The starting design is a 76-residue, three-helix minibinder against McbR, an HTH-type transcriptional regulator from Pseudomonadota.

Target: MQQTTTMLHIREMILRGELAPGERVREADLAARLGTSRTPVRQALPALAQEGLLVQSGARGFAVRAFSARESLEALHLRAALEGLAARALATHGASDEMLAELKDCLDAGDRIFATRQLADGDEIRYAEMNAHFHALILEGAQMPLLANLVGRCNVVPFTDPMTLAFDTQSRDTMFNFLFYAHRQHHAIVAAIENGQADRAENLFREHAYNQIQSQGAEFEKQAERGAASRRRPAPPFIMA

Starting design: MSKFEQALEHFIQQFHLEVFFDKIKDFEEIKRLWKKASKRLYKKLKKAGIGEDITKEEFDEIMQALRLRYIMYLLY

Predicted starting complex, target first:
Amino acid sequence: MQQTTTMLHIREMILRGELAPGERVREADLAARLGTSRTPVRQALPALAQEGLLVQSGARGFAVRAFSARESLEALHLRAALEGLAARALATHGASDEMLAELKDCLDAGDRIFATRQLADGDEIRYAEMNAHFHALILEGAQMPLLANLVGRCNVVPFTDPMTLAFDTQSRDTMFNFLFYAHRQHHAIVAAIENGQADRAENLFREHAYNQIQSQGAEFEKQAERGAASRRRPAPPFIMA
Amino acid sequence: MSKFEQALEHFIQQFHLEVFFDKIKDFEEIKRLWKKASKRLYKKLKKAGIGEDITKEEFDEIMQALRLRYIMYLLY
Repeated sequence: MQQTTTMLHIREMILRGELAPGERVREADLAARLGTSRTPVRQALPALAQEGLLVQSGARGFAVRAFSARESLEALHLRAALEGLAARALATHGASDEMLAELKDCLDAGDRIFATRQLADGDEIRYAEMNAHFHALILEGAQMPLLANLVGRCNVVPFTDPMTLAFDTQSRDTMFNFLFYAHRQHHAIVAAIENGQADRAENLFREHAYNQIQSQGAEFEKQAERGAASRRRPAPPFIMA
Repeated sequence: MSKFEQALEHFIQQFHLEVFFDKIKDFEEIKRLWKKASKRLYKKLKKAGIGEDITKEEFDEIMQALRLRYIMYLLY
């Protein structure tokens, strides 16, 4: 009982930012802040580390897990490969008429977003909802529970490096073009699945994910140009490039 | 990296951990939580003297752009 309550309190402190990424966690300090002895704190910390919220720091210490830009790019590449395999599997097995109808409903929803030729307020949420559903349908249709689990595990990794590039607020036209192109790729993927073109479905989905990877690289270049003024810097390495 | 940029990086990591581990999947809820967390961040930064050259309006624009990128990252 005391260990479970203490674990939930520490977990809440991490999730609400009272303990920052990379911050060392000290048993005595946490015990004092929570008004408890050190024993339930000591017992909770390894459980939080097993959950992935803490990492071991030193011989007996812990720190709040922090993520790097490299981990964010690695996660994107892994998701691309895994979701490409899901699209391949769905094309191989054949999507049911119901599944194809749901995929085509996603295509229609996205087409309506872009019909006005600009992103209106709220379109980013409508696109996000459509796209999340599109990806979920393909993962579900693949009928590969291990693959779906691995994609879910990749999703623990947040993006980190675009934060240093986030000052470009004039990018609505760029965002429109990016999302519009990505949505044309949704159409091609569905066509490949419908026609049983397994290799094509996999390759199209991997290319589709590459748009996000390339977008992060382009943001690095924009920030570097603002900071460097006169020197071109190499784009960050992509795992597949 | 500036103190302001570090604060944004920490913000997104903390926010994502909440979304992921509390299994928040509704994008309207994510948007509402983002707005609430952004207000807390602004207060923290002002109290700490970080980003004093950034107006409230500029901060809101930065956080809106970051939210869009965060949501786009979740789609993969």

Helix 1 lies against target Pro21, Leu53, Phe67 and the stretch from Asn155 to Phe159. Helices 2 and 3 meet the target helix bearing Glu124 and Ile125. Nothing here is measured: all structures and effects on binding are computed predictions.

Each candidate is made from and compared with the reference, the best design so far. Below, residues belong to the binder unless marked as the target's.

## Candidate 1

Phe20 rests on target Asn155 and Val156, and Leu75, near the C-terminus, on target Tyr127, Ala128, Asn131 and Ala132. What does F20L + L75W do?

Result: Predicted binding is essentially unchanged, and the start remains the reference. Leu20 keeps target Val156, while Trp75 touches target Ala132 and hydrogen-bonds through its backbone to target Asn131. Gains and losses may cancel.

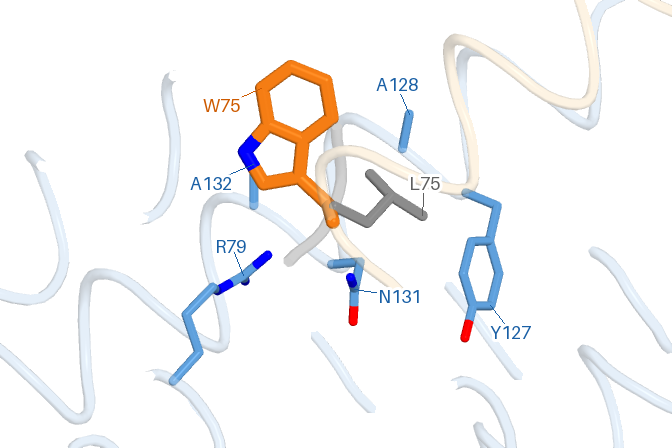
L75W, with the old side chain gray, the new one orange, and target residues, including Asn131 and Ala132, blue. These views use one predicted model apiece and draw its polar contacts as dashes; only those that persist from model to model count as bonds in the text.

## Candidate 2

His10 in helix 1 touches target Pro21, and Arg69 in helix 3 touches target Phe159. How does H10I + R69E fare?

Result: Computed binding holds level, so neither change is kept. Both new side chains only graze the target, suggesting that the original contacts contribute little.

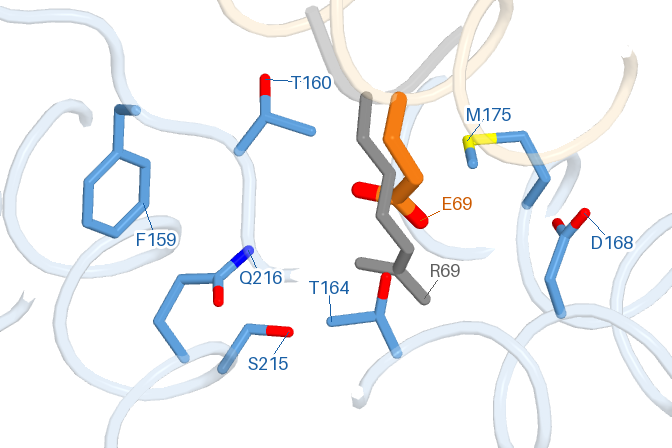
R69E beside target Phe159, Thr164 and Met175.

## Candidate 3

In helix 3, Ile62 meets target Phe167 and Arg69 meets target Phe159. What follows from I62N + R69N?

Result: The reference stays, as predicted binding is about the same. Asn69 still reaches target Phe159, but Asn62 has no lasting partner, so hydrophobic contact at position 62 appears dispensable.

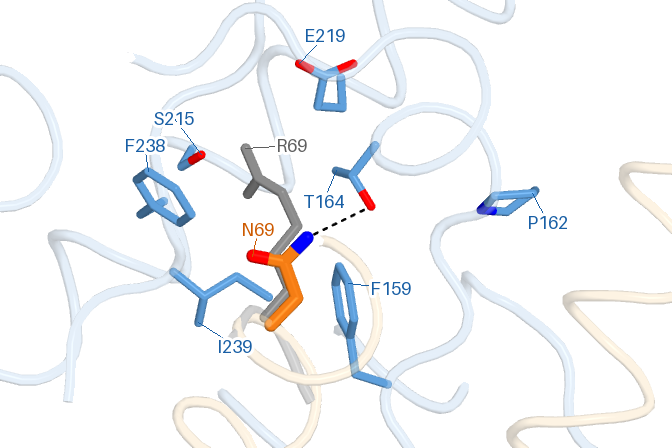
R69N near target Phe159, Pro162 and Thr164.

## Candidate 4

Glu18 in helix 1 only brushes target Leu15. What is the effect of E18L?

Result: Computed binding goes up, and this becomes the reference. Leu18 settles against target Leu15, probably because a nonpolar side chain covers leucine better than a carboxylate that prefers water. Elsewhere, Leu75 gains contact with target Arg79 and a backbone hydrogen bond to target Asn155.

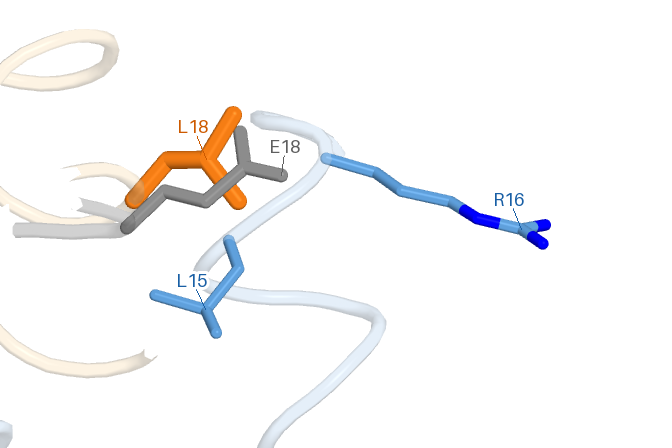
E18L with target Leu15 and Arg16.

## Candidate 5

His10 now sits just within reach of target Pro21. Does H10D alter predicted binding?

Result: It is about unchanged, and histidine stays. Asp10 lies more closely against target Pro21, but this position seems to accept quite different side chains.

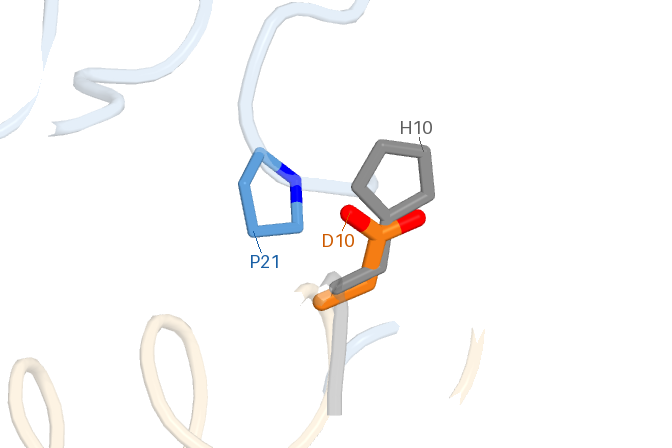
H10D next to target Pro21.

## Candidate 6

His10 skims target Pro21, while Leu18 covers target Leu15. What happens with H10F + L18V?

Result: This candidate is predicted to bind far more weakly and is dropped. The binder shifts, with Phe10 against target Pro21, Ala235, Pro237 and Phe238, and Val18 still on target Leu15. The ring may draw the binder out of place, or the shorter valine may fit poorly; the two effects cannot be separated.

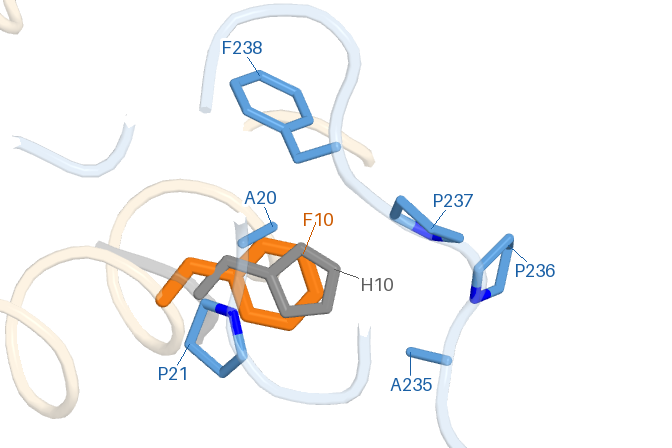
H10F among target Pro21, Ala235, Pro237 and Phe238.

## Candidate 7

In helix 1, Gln14 hydrogen-bonds to the backbone of target Leu15 and touches target Gly17 and Pro21. Phe20 lies on target Asn155 and Val156. How does Q14S + F20Y compare?

Result: Predicted binding is improved, and both changes join E18L in the reference. Ser14 makes only glancing contacts. Tyr20 retains the ring's packing and adds a hydrogen bond to the backbone of target Gly152. Its hydroxyl is a plausible cause, though neither change is tested alone.

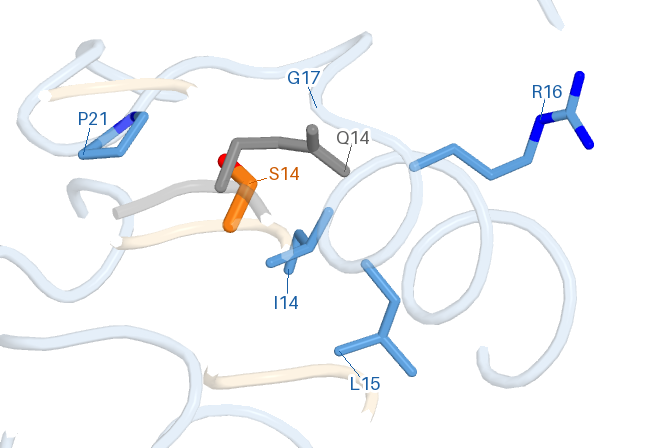
Q14S near target Leu15, Gly17 and Pro21.

## Candidate 8

His16 in helix 1 hydrogen-bonds to the backbone of target Asn155 and Val156 and leans on target Val156 and Pro158. What does H16V do?

Result: Computed binding goes down, so His16 stays. Val16 touches target Phe67 instead, and Tyr20 loses its bond to target Gly152. The likely cost is that valine's side chain cannot hydrogen-bond to this stretch of backbone.

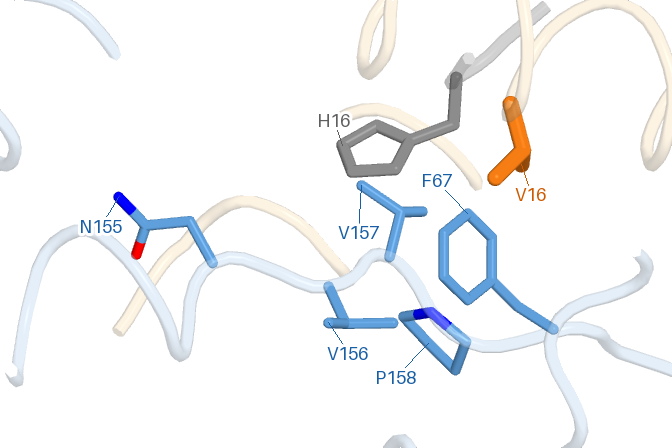
H16V with target Phe67, Asn155, Val156 and Pro158.

## Candidate 9

Ile71 in helix 3 contacts target Ile125. Where does I71V leave predicted binding?

Result: It stays about level, and the change is set aside. The smaller Val71 only brushes target Glu124 and Ala128, which suggests that the isoleucine contact is minor.

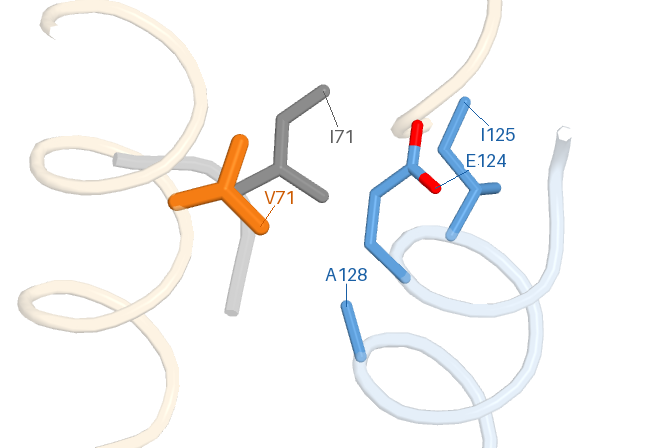
I71V beside target Glu124, Ile125 and Ala128.

## Candidate 10

Ile62 now grazes target Leu165. What comes of I62K?

Result: There is no clear difference in computed binding, and the reference stands. Lys62 hydrogen-bonds to the backbone of target Ala166, while Leu75 loses its bond to target Asn155. The new bond may do little more than replace one to water.

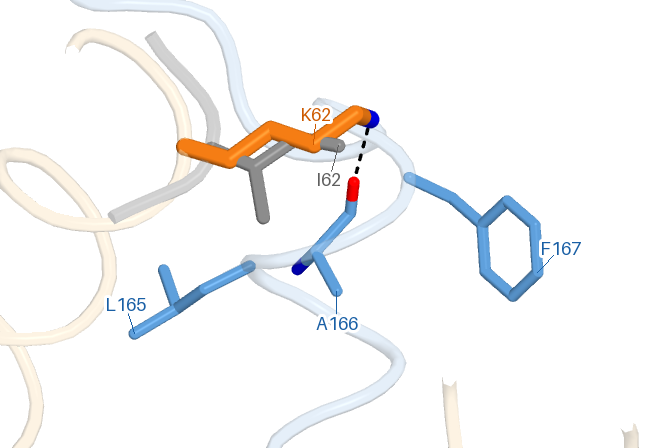
I62K alongside target Leu165, Ala166 and Phe167.

## Candidate 11

Ile12 in helix 1 sits on target Pro158. How does I12L fare?

Result: Predicted binding is effectively unchanged, and Ile12 remains. Leu12 meets target Thr160 and Pro162, apparently trading one patch of packing for a comparable one.

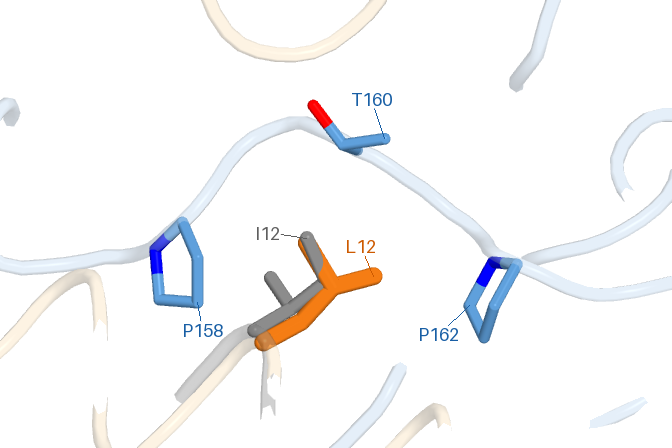
I12L near target Pro158, Thr160 and Pro162.

## Candidate 12

Leu17 in helix 1 lies against target Leu53 and Phe67. What is the effect of L17V?

Result: Computed binding goes down sharply, and the change is discarded. Val17 keeps target Leu53 but loses target Phe67, and the binder moves. Valine is probably too short to span this hydrophobic patch, and it also favors a helix less than leucine does.

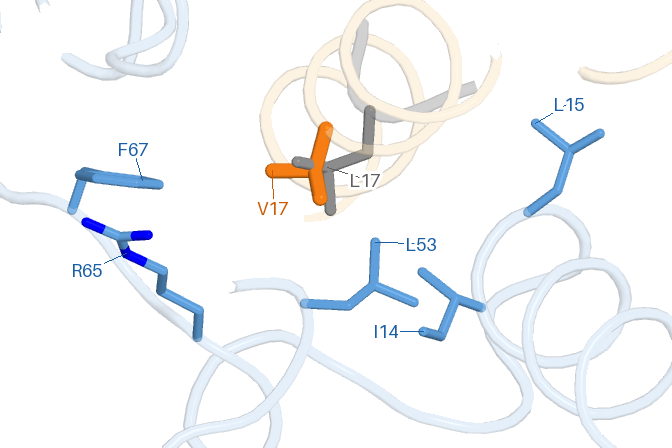
L17V with target Leu53 and Phe67.

## Candidate 13

Phe27 in helix 2 covers target Ile125, Ala128, Glu129 and Ala132, while Tyr70 in helix 3 skims target Thr160. What happens with F27A + Y70N?

Result: Predicted binding is reduced, and neither change is kept. The binder repositions, with Ala27 reaching only target Glu129 and Asn70 grazing target Phe159. Losing the broad packing of Phe27 is the likelier cause, but Y70N may contribute.

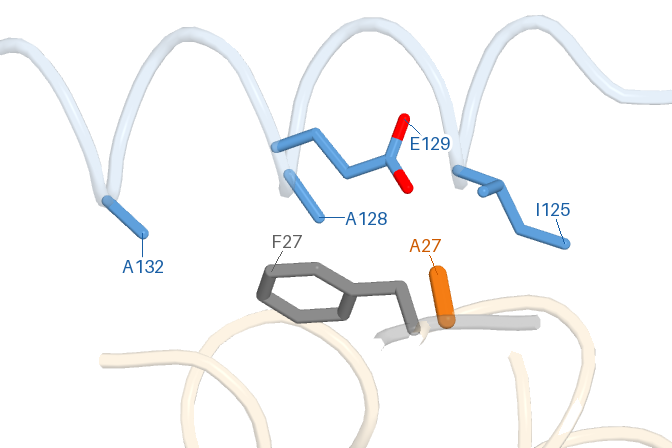
F27A facing target Ile125, Ala128, Glu129 and Ala132.

## Candidate 14

Leu8, early in helix 1, rests on target Pro162. How does L8I compare?

Result: The candidate is predicted to bind more weakly, so Leu8 stays. Ile8 finds no stable contact, and Leu17 loses target Phe67. As the two side chains are the same size, branching closer to the backbone probably spoils the fit.

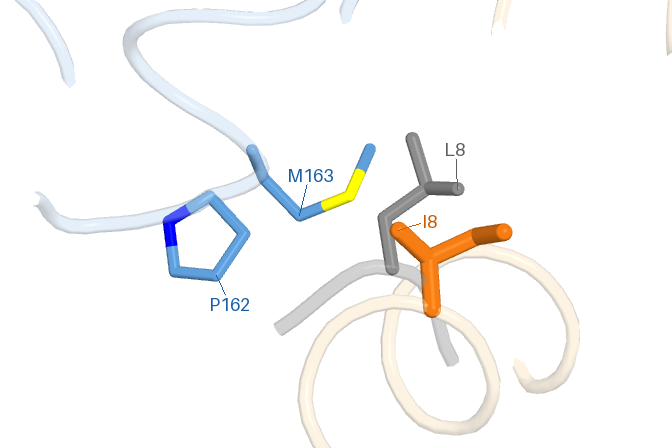
L8I near target Pro162 and Met163.

## Candidate 15

Glu5, near the start of helix 1, touches target Met163. What does E5L do?

Result: Computed binding scarcely moves, and the reference is retained. Leu5 touches the same methionine. The contacts do not explain why the more hydrophobic pairing brings no gain.

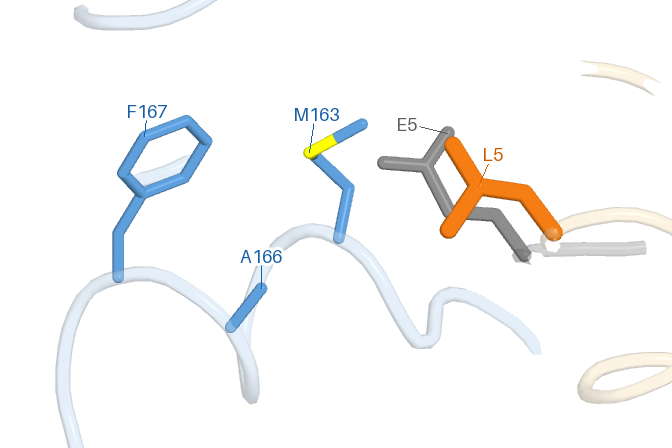
E5L beside target Met163, Ala166 and Phe167.

## Candidate 16

Leu18 covers target Leu15, whereas Leu74, just past helix 3, has no consistent partner. What follows from L18P + L74A?

Result: Predicted binding is greatly reduced, and both changes are dropped. Pro18 loses target Leu15, Ala74 lightly touches target Phe159, and the binder sits differently. Proline lacks a backbone NH and probably distorts helix 1, although a cost from L74A cannot be excluded.

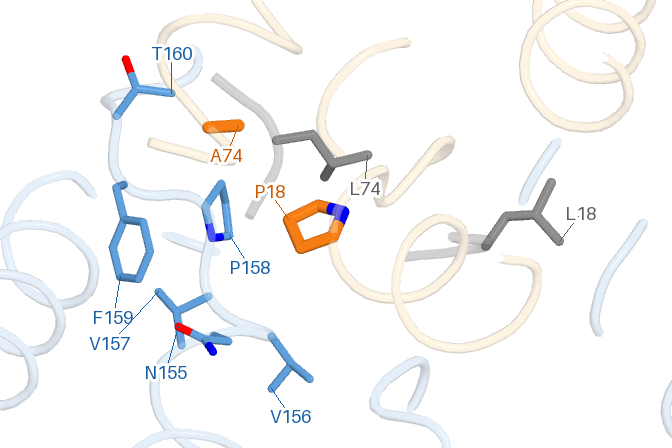
L18P + L74A, with the reference binder laid onto the candidate's pose, near target Asn155 through Thr160.

## What this target wants

The best design carries Q14S + E18L + F20Y and is predicted to bind far more tightly than the start, with a confidently modelled interface.

Final design: MSKFEQALEHFIQSFHLLVYFDKIKDFEEIKRLWKKASKRLYKKLKKAGIGEDITKEEFDEIMQALRLRYIMYLLY

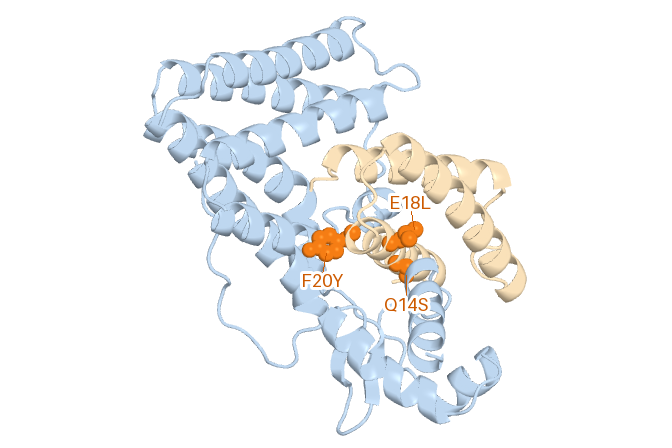
The final complex, with the target pale blue, the binder pale orange, and side chains that differ from the start as orange spheres.

The predictions favor an interface carried largely by helix 1. Leucine suits position 8 against target Pro162, position 17 across target Leu53 and Phe67, and position 18 against target Leu15. They also favor side chains that hydrogen-bond to the target backbone: His16, and probably Tyr20, whose gain comes together with Ser14. In helix 2, a broad hydrophobic side chain such as Phe27 appears useful against the target helix around Ala128.

Positions 5, 10, 12, 62, 69 and 71 each accept some substitution without predicted gain, so a new contact alone is no sign of progress. The predictions argue against valine at 16 or 17 and isoleucine at 8. On the less certain evidence of paired changes, they also disfavor valine or proline at 18 and alanine at 27.